The target is ribonuclease VapC from Pseudonocardiaceae.

Target sequence: MIVVDAGVLIAHFDRTEVHHERATRLLLATGDEPLRMGALTMAEVLVGPCKTGTEDTVRRAMDQLGLQVVGLSSSQVAALAGLRATTGLPMPDCCSLLTAETYGAKLATFDDRLMRIAAVRAVHVLS

Starting nanobody: QVQLVESGGGLVQPGGSLRLSCAASGFITSNSSMGWYRQAPGKQRELVARFQIGEPSKYADSVKGRFTISGDNAKNTVYLQMNSLKPEDTAVYYCNARIKEEGPLSVIARYWGQGTQVTVSS

In silico complex, binder last:
Amino acid sequence: MIVVDAGVLIAHFDRTEVHHERATRLLLATGDEPLRMGALTMAEVLVGPCKTGTEDTVRRAMDQLGLQVVGLSSSQVAALAGLRATTGLPMPDCCSLLTAETYGAKLATFDDRLMRIAAVRAVHVLS
Amino acid sequence: QVQLVESGGGLVQPGGSLRLSCAASGFITSNSSMGWYRQAPGKQRELVARFQIGEPSKYADSVKGRFTISGDNAKNTVYLQMNSLKPEDTAVYYCNARIKEEGPLSVIARYWGQGTQVTVSS
């Protein structure tokens, strides 16, 4: 199981992104592993497509990729707040990290700070 | 649109060797990743090996040192060389591909072959 952050998907779907080729190569390498993303993270990915009227096309591409959205439970609120308070990571990154910890999943990200914090917390990073 | 055709399965004695082939009907480039998975009766399908141009190949721990995955880009084919076969390697072996399709949006499609039986029996 792999939790994918917003930066990886945004780069994959935008050929002008500096990490476009890197993101595509990472996603190709996932094989048949289940891909997951938090609901807030998915909303972040869809902001641009919503503005340009391409949301449906991008959602179909995510379905073909095998990406599924996972929610945050009420029992995770304290853990999420603790991550934000101790790490200073943006809330979407905290959600991605907590999701990976919850499912025992790998975390796909290009963010150096998120990678370092994930490693300290024994989360396997794909980059 | 891409079809994957596996071949090279069969019956072999323990300690024997087999070479599986997976031919893709479409053009395979650096925008693709191909691999072998296996499923024994009553078990979940598991990764055996995965090949991607420009990346180190990946192997399941249970096959490291015995199995080798390789690609022939000119033939759009991926091979699995299986040496020192054991009864626990008995399974249906499936070819899998992830392929980036050309277009205005980056789409990565997933393809599966029909499978080839490998039986290792003493």

All structures and binding effects described here are computed predictions, and none is measured.

Once S33K/S106T is made, the predicted interaction is severely undermined relative to the starting nanobody, which remains the parent. Binder Lys33 still touches target Leu28 but lacks serine's hydrogen bond to its backbone. Binder Thr106 trades hydrogen bonds with target His12 for a backbone bond to Phe13. Either site may need serine's small size.

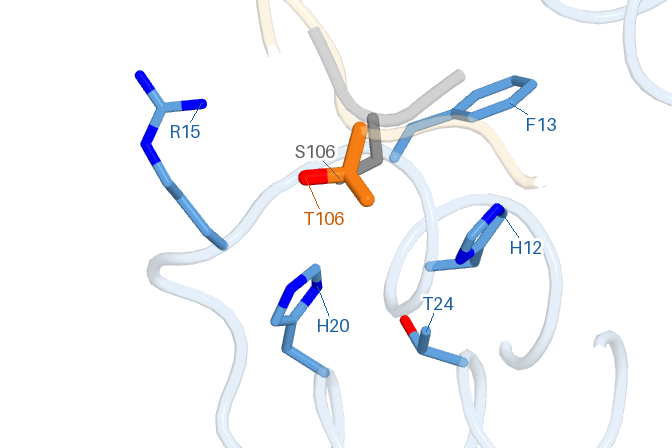
S106T beside target His12, Phe13 and His20, with the old side chain gray, the new one orange and target residues blue. Throughout, dashed lines are the polar contacts of just the one model drawn; the description keeps to bonds found in a majority of the models.

Judged against the parent, P104A/V107E confers diminished predicted binding. Binder position 104 loses only a glancing contact with target Arg15, while Glu107 brings a charge against target Ala61 and Gln64, and binder Leu105 leaves target Phe13. A loop loosened by losing proline, or the cost of desolvating glutamate, could be responsible.

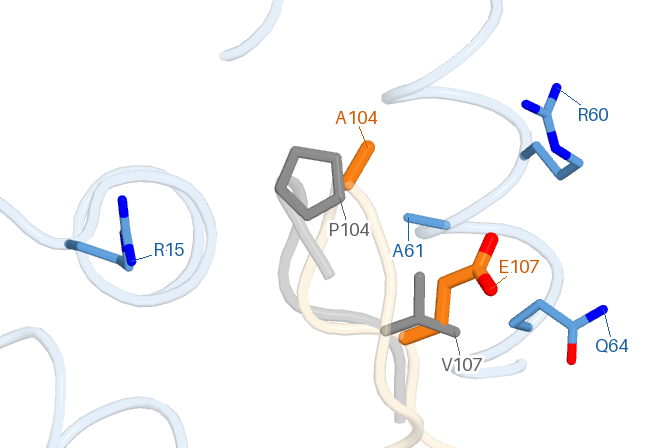
P104A/V107E near target Arg15, Ala61 and Gln64.

What is modeled in this case is S32A/R50P, and it appears to leave binding essentially unaffected. Binder position 32 grazes target Leu28 as either residue, while Pro50 gives up arginine's contact with target Gly31. That contact seems dispensable, or is offset by new hydrogen bonds from binder Arg98. The parent is retained.

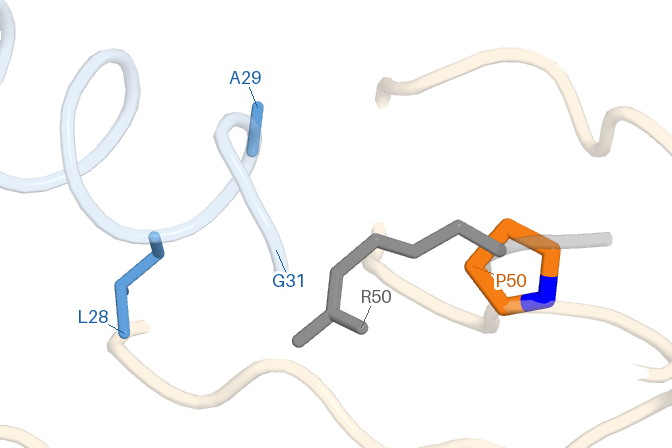
R50P near target Leu28, Ala29 and Gly31.

Once S106A/R110Y is made, the modeled interaction is weakened. Binder Ala106 rests against target His12 without serine's hydrogen bonds. Binder Tyr110 only brushes target Gly31, Gln64 and Leu65, much as arginine brushes Asp32, so it probably offers little compensation.

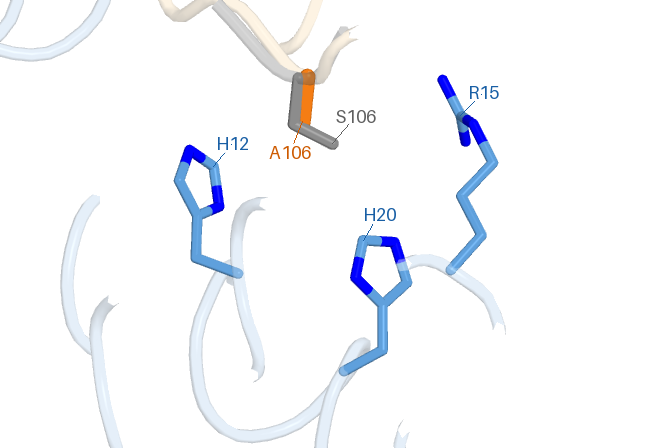
S106A beside target His12, Arg15 and His20.

Judged against the parent, Q52I/E55I confers improved predicted binding, and this design becomes the parent. Binder Ile52 exchanges hydrogen bonds to the target backbone for packing across Leu28 and Ala29. Binder Ile55 still lies along target Arg25, without glutamate's salt bridge. This helical face seems to suit nonpolar partners, although new bonds from binder Ser30 to target Arg25 and binder Arg50 to target Asp32 may also help.

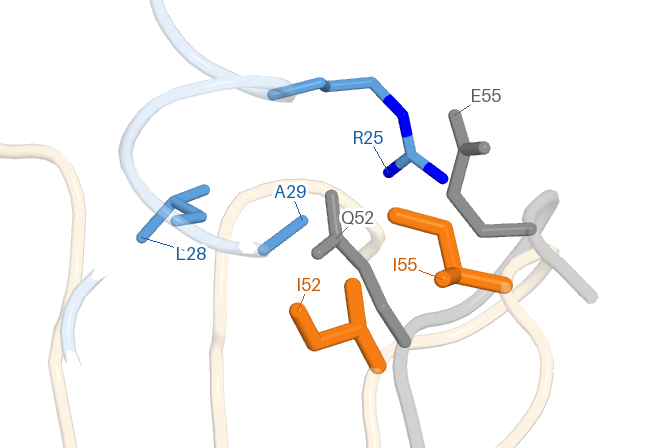
Q52I/E55I against target Arg25, Leu28 and Ala29.

The design modeled here is S30R/A109Y, and it appears to enhance binding, so both changes carry forward. Binder Arg30 keeps the backbone hydrogen bond to target Arg25, lies against that residue despite their like charges, and adds a salt bridge to Glu21. Binder Tyr109 reaches target Gln64, whereas alanine makes no lasting contact.

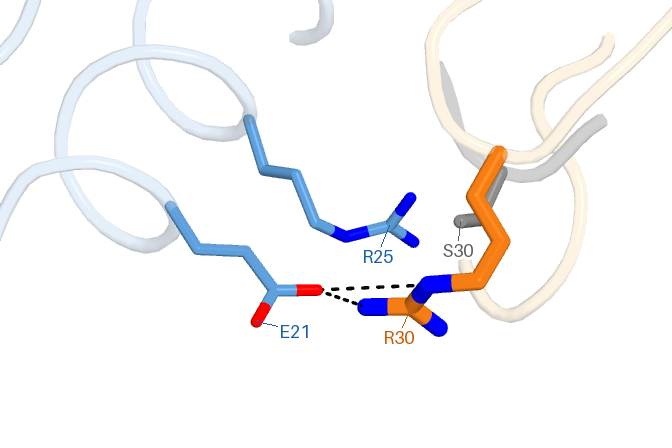
S30R beside target Glu21 and Arg25.

Once L105V/Y109A is made, the predicted interaction is about the same as in the parent, which stays in place. Binder Val105 meets target Phe13, Thr57 and Val58 just as leucine does, while Ala109 loses target Gln64. The tyrosine may therefore contribute little, unless valine offsets its loss.

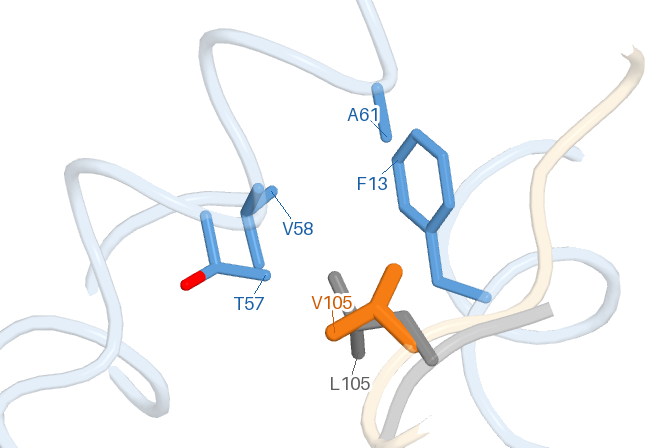
L105V among target Phe13, Thr57, Val58 and Ala61.

Judged against the parent, L105I/V107L confers diminished binding in the model. Binder position 105 loses target Val58, position 107 loses target Gln64, and the intervening Ser106 loses its backbone bond to target Phe13. Both changes preserve hydrophobicity, which suggests a problem of shape.

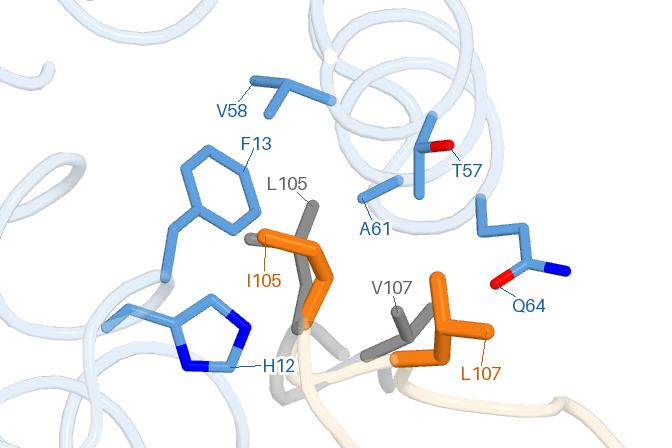
L105I/V107L near target Phe13, Val58, Ala61 and Gln64.

What is modeled here is R30N/I52F, and it appears to impair binding. Binder Asn30 retains the backbone bond to target Arg25 but forfeits the salt bridge to Glu21. Binder Phe52 extends onto target Arg25 while binder Ile55 loses contact there, so the ring may merely displace a neighbor.

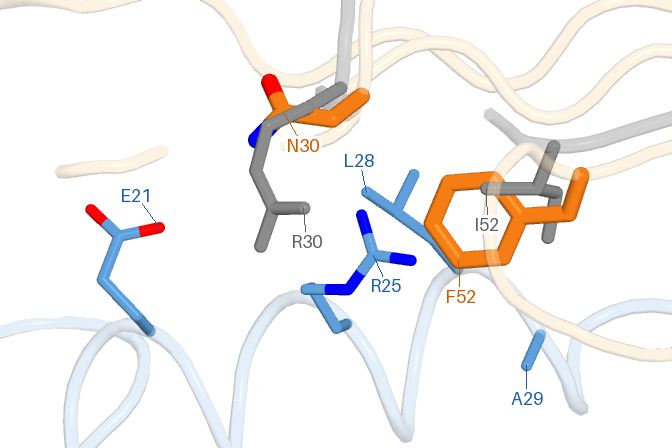
R30N/I52F near target Glu21, Arg25, Leu28 and Ala29.

Once S33N/I108V is made, the predicted interaction is severely undermined. The complex cannot be placed reliably, so no new contacts explain the result. In the parent, binder Ser33 bonds to the backbone of target Leu28, and binder Ile108 sits among target His12, Leu27, Leu28 and Leu65. Either fit may be sensitive to size.

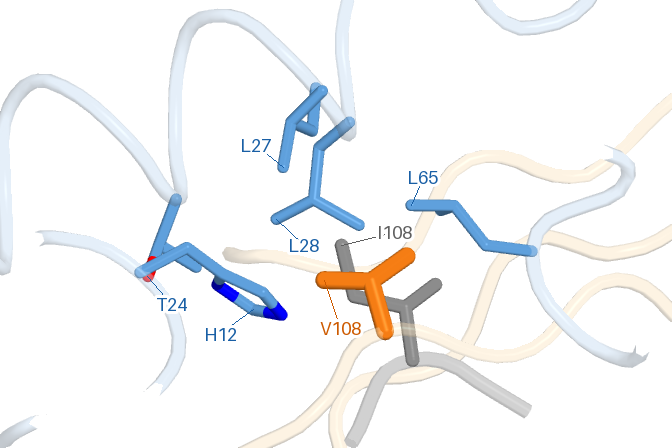
I108V with target His12, Leu27, Leu28 and Leu65.

Judged against the parent, G54N/S106R confers greatly diminished predicted binding, again with no dependable arrangement of the partners. The parent's Gly54 only grazes target Arg25, whereas its Ser106 fits closely against target His12 and Phe13. Arginine plausibly crowds that site, though losing glycine's backbone freedom could also matter.

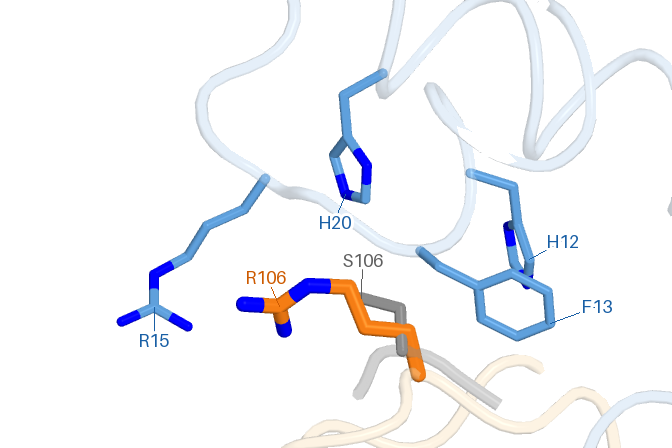
S106R with target His12, Phe13, Arg15 and His20.

In this case the model carries N31Y/L105D, which appears to impair binding severely. Binder Tyr31 turns a marginal contact into packing along target Glu21, Thr24, Arg25 and Leu28. Binder Asp105, however, abandons target Phe13, Thr57 and Val58, probably because a carboxylate is costly to bury in that largely nonpolar patch.

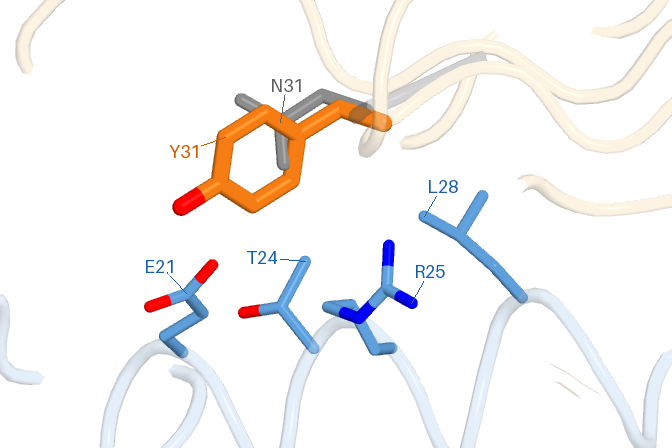
N31Y along target Glu21, Thr24, Arg25 and Leu28.

Once N31R/L105Y is made, the computed interaction is much weaker. Binder Arg31 gains a salt bridge to target Glu21, and binder Tyr105 keeps leucine's partners while adding a hydrogen bond to target Thr54. The contacts do not readily explain the decline, although binder Tyr37 loses its bond to target Asp32 and binder Ser106 its packing against target Phe13.

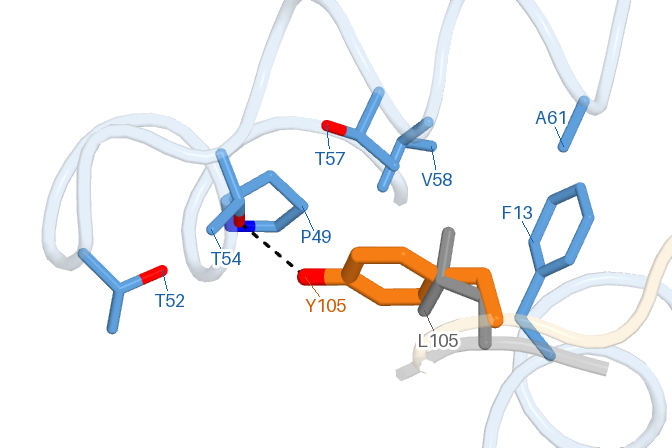
L105Y among target Phe13, Thr54, Thr57 and Val58.

Judged against the parent, I53T/L105I confers no appreciable change in predicted binding and is not adopted. Binder position 53 bonds to target Arg25 through its backbone, which threonine also supplies. Binder Ile105 here retains target Phe13, Thr57 and Val58, suggesting that the earlier L105I/V107L decline arises from Leu107 or from the combination.

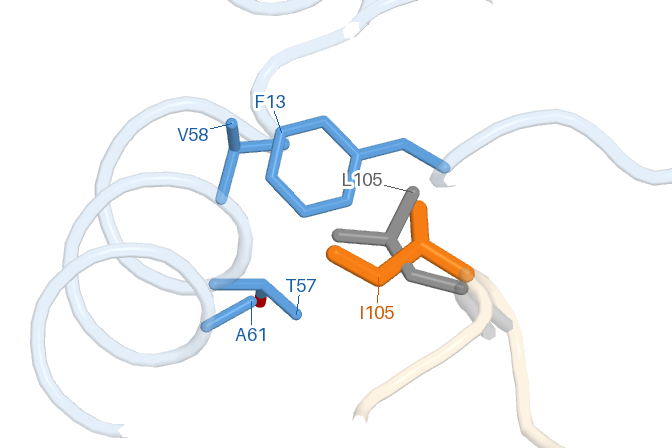
L105I among target Phe13, Thr57, Val58 and Ala61.

What is modeled now is E102D/L105V, and it appears to enhance binding, making this design the parent. Binder Asp102 touches target Arg15 without glutamate's salt bridge, Val105 keeps leucine's partners, and binder Lys100 gains packing against target His20. The shorter side chains may let the loop settle better, but the contacts give no clear cause.

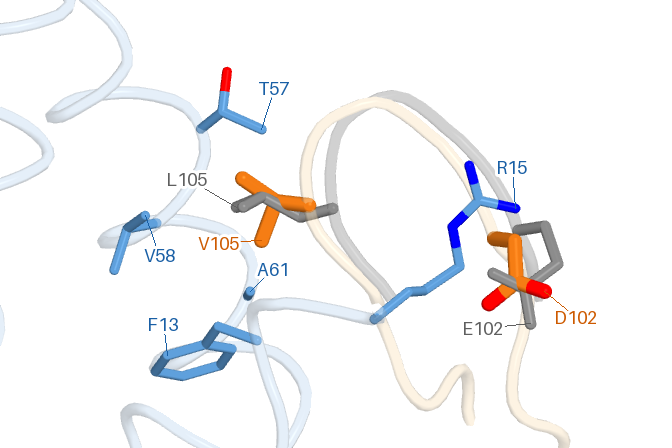
E102D/L105V near target Phe13, Arg15, Thr57 and Val58.

Once S33I/R98K is made, the predicted interaction is severely undermined. Binder Ile33 lacks serine's hydrogen bond to target Leu28. Binder Lys98 still bonds to the backbone of target Gly31 but loses arginine's salt bridge to Asp32, a residue that binder Leu47 and Arg50 also release. A new bridge from binder Arg110 apparently cannot compensate.

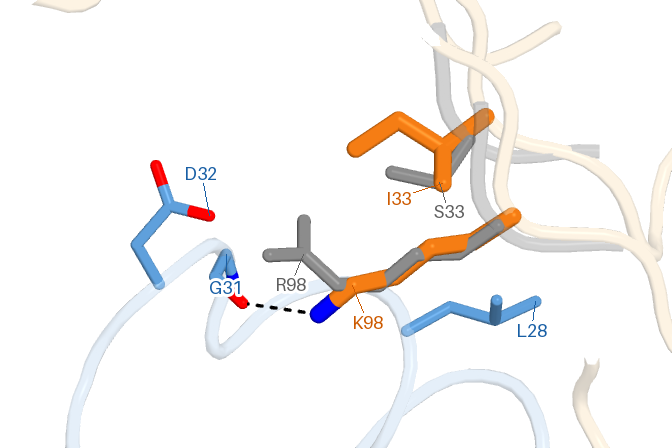
S33I/R98K near target Leu28, Gly31 and Asp32.

The best design carries S30R/Q52I/E55I/E102D/L105V/A109Y. It is predicted to bind far better than the starting nanobody, with a confidently modeled interface.

Final sequence: QVQLVESGGGLVQPGGSLRLSCAASGFITRNSSMGWYRQAPGKQRELVARFIIGIPSKYADSVKGRFTISGDNAKNTVYLQMNSLKPEDTAVYYCNARIKEDGPVSVIYRYWGQGTQVTVSS

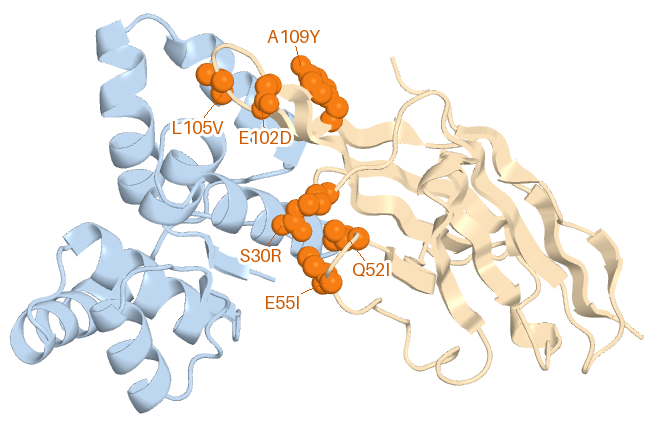
The final complex, with the target pale blue, the binder pale orange and side chains that differ from the start as orange spheres.

Because every design pairs two changes, preferences at single positions remain inferences. Along the target helix from Glu21 to Ala29, the predictions favor arginine at binder position 30, isoleucines at 52 and 55, and a small hydrogen-bonding serine at 33. Target Asp32 is best met by a polar network of binder Tyr37, Arg50 and Arg98.

In the binder's third hypervariable loop, they favor an aliphatic residue at 105 against target Phe13, Thr57 and Val58, with Val105 alongside Asp102 faring best. They also favor keeping binder Ser106 beside target His12 and Phe13, binder Val107 against target Ala61 and Gln64, and binder Ile108 against target Leu28 and Leu65. They disfavor designs that replace Ser33 or Ser106, put an acid at 105 or 107, or place bulky residues at 31 and 105, even when the new side chains add contacts.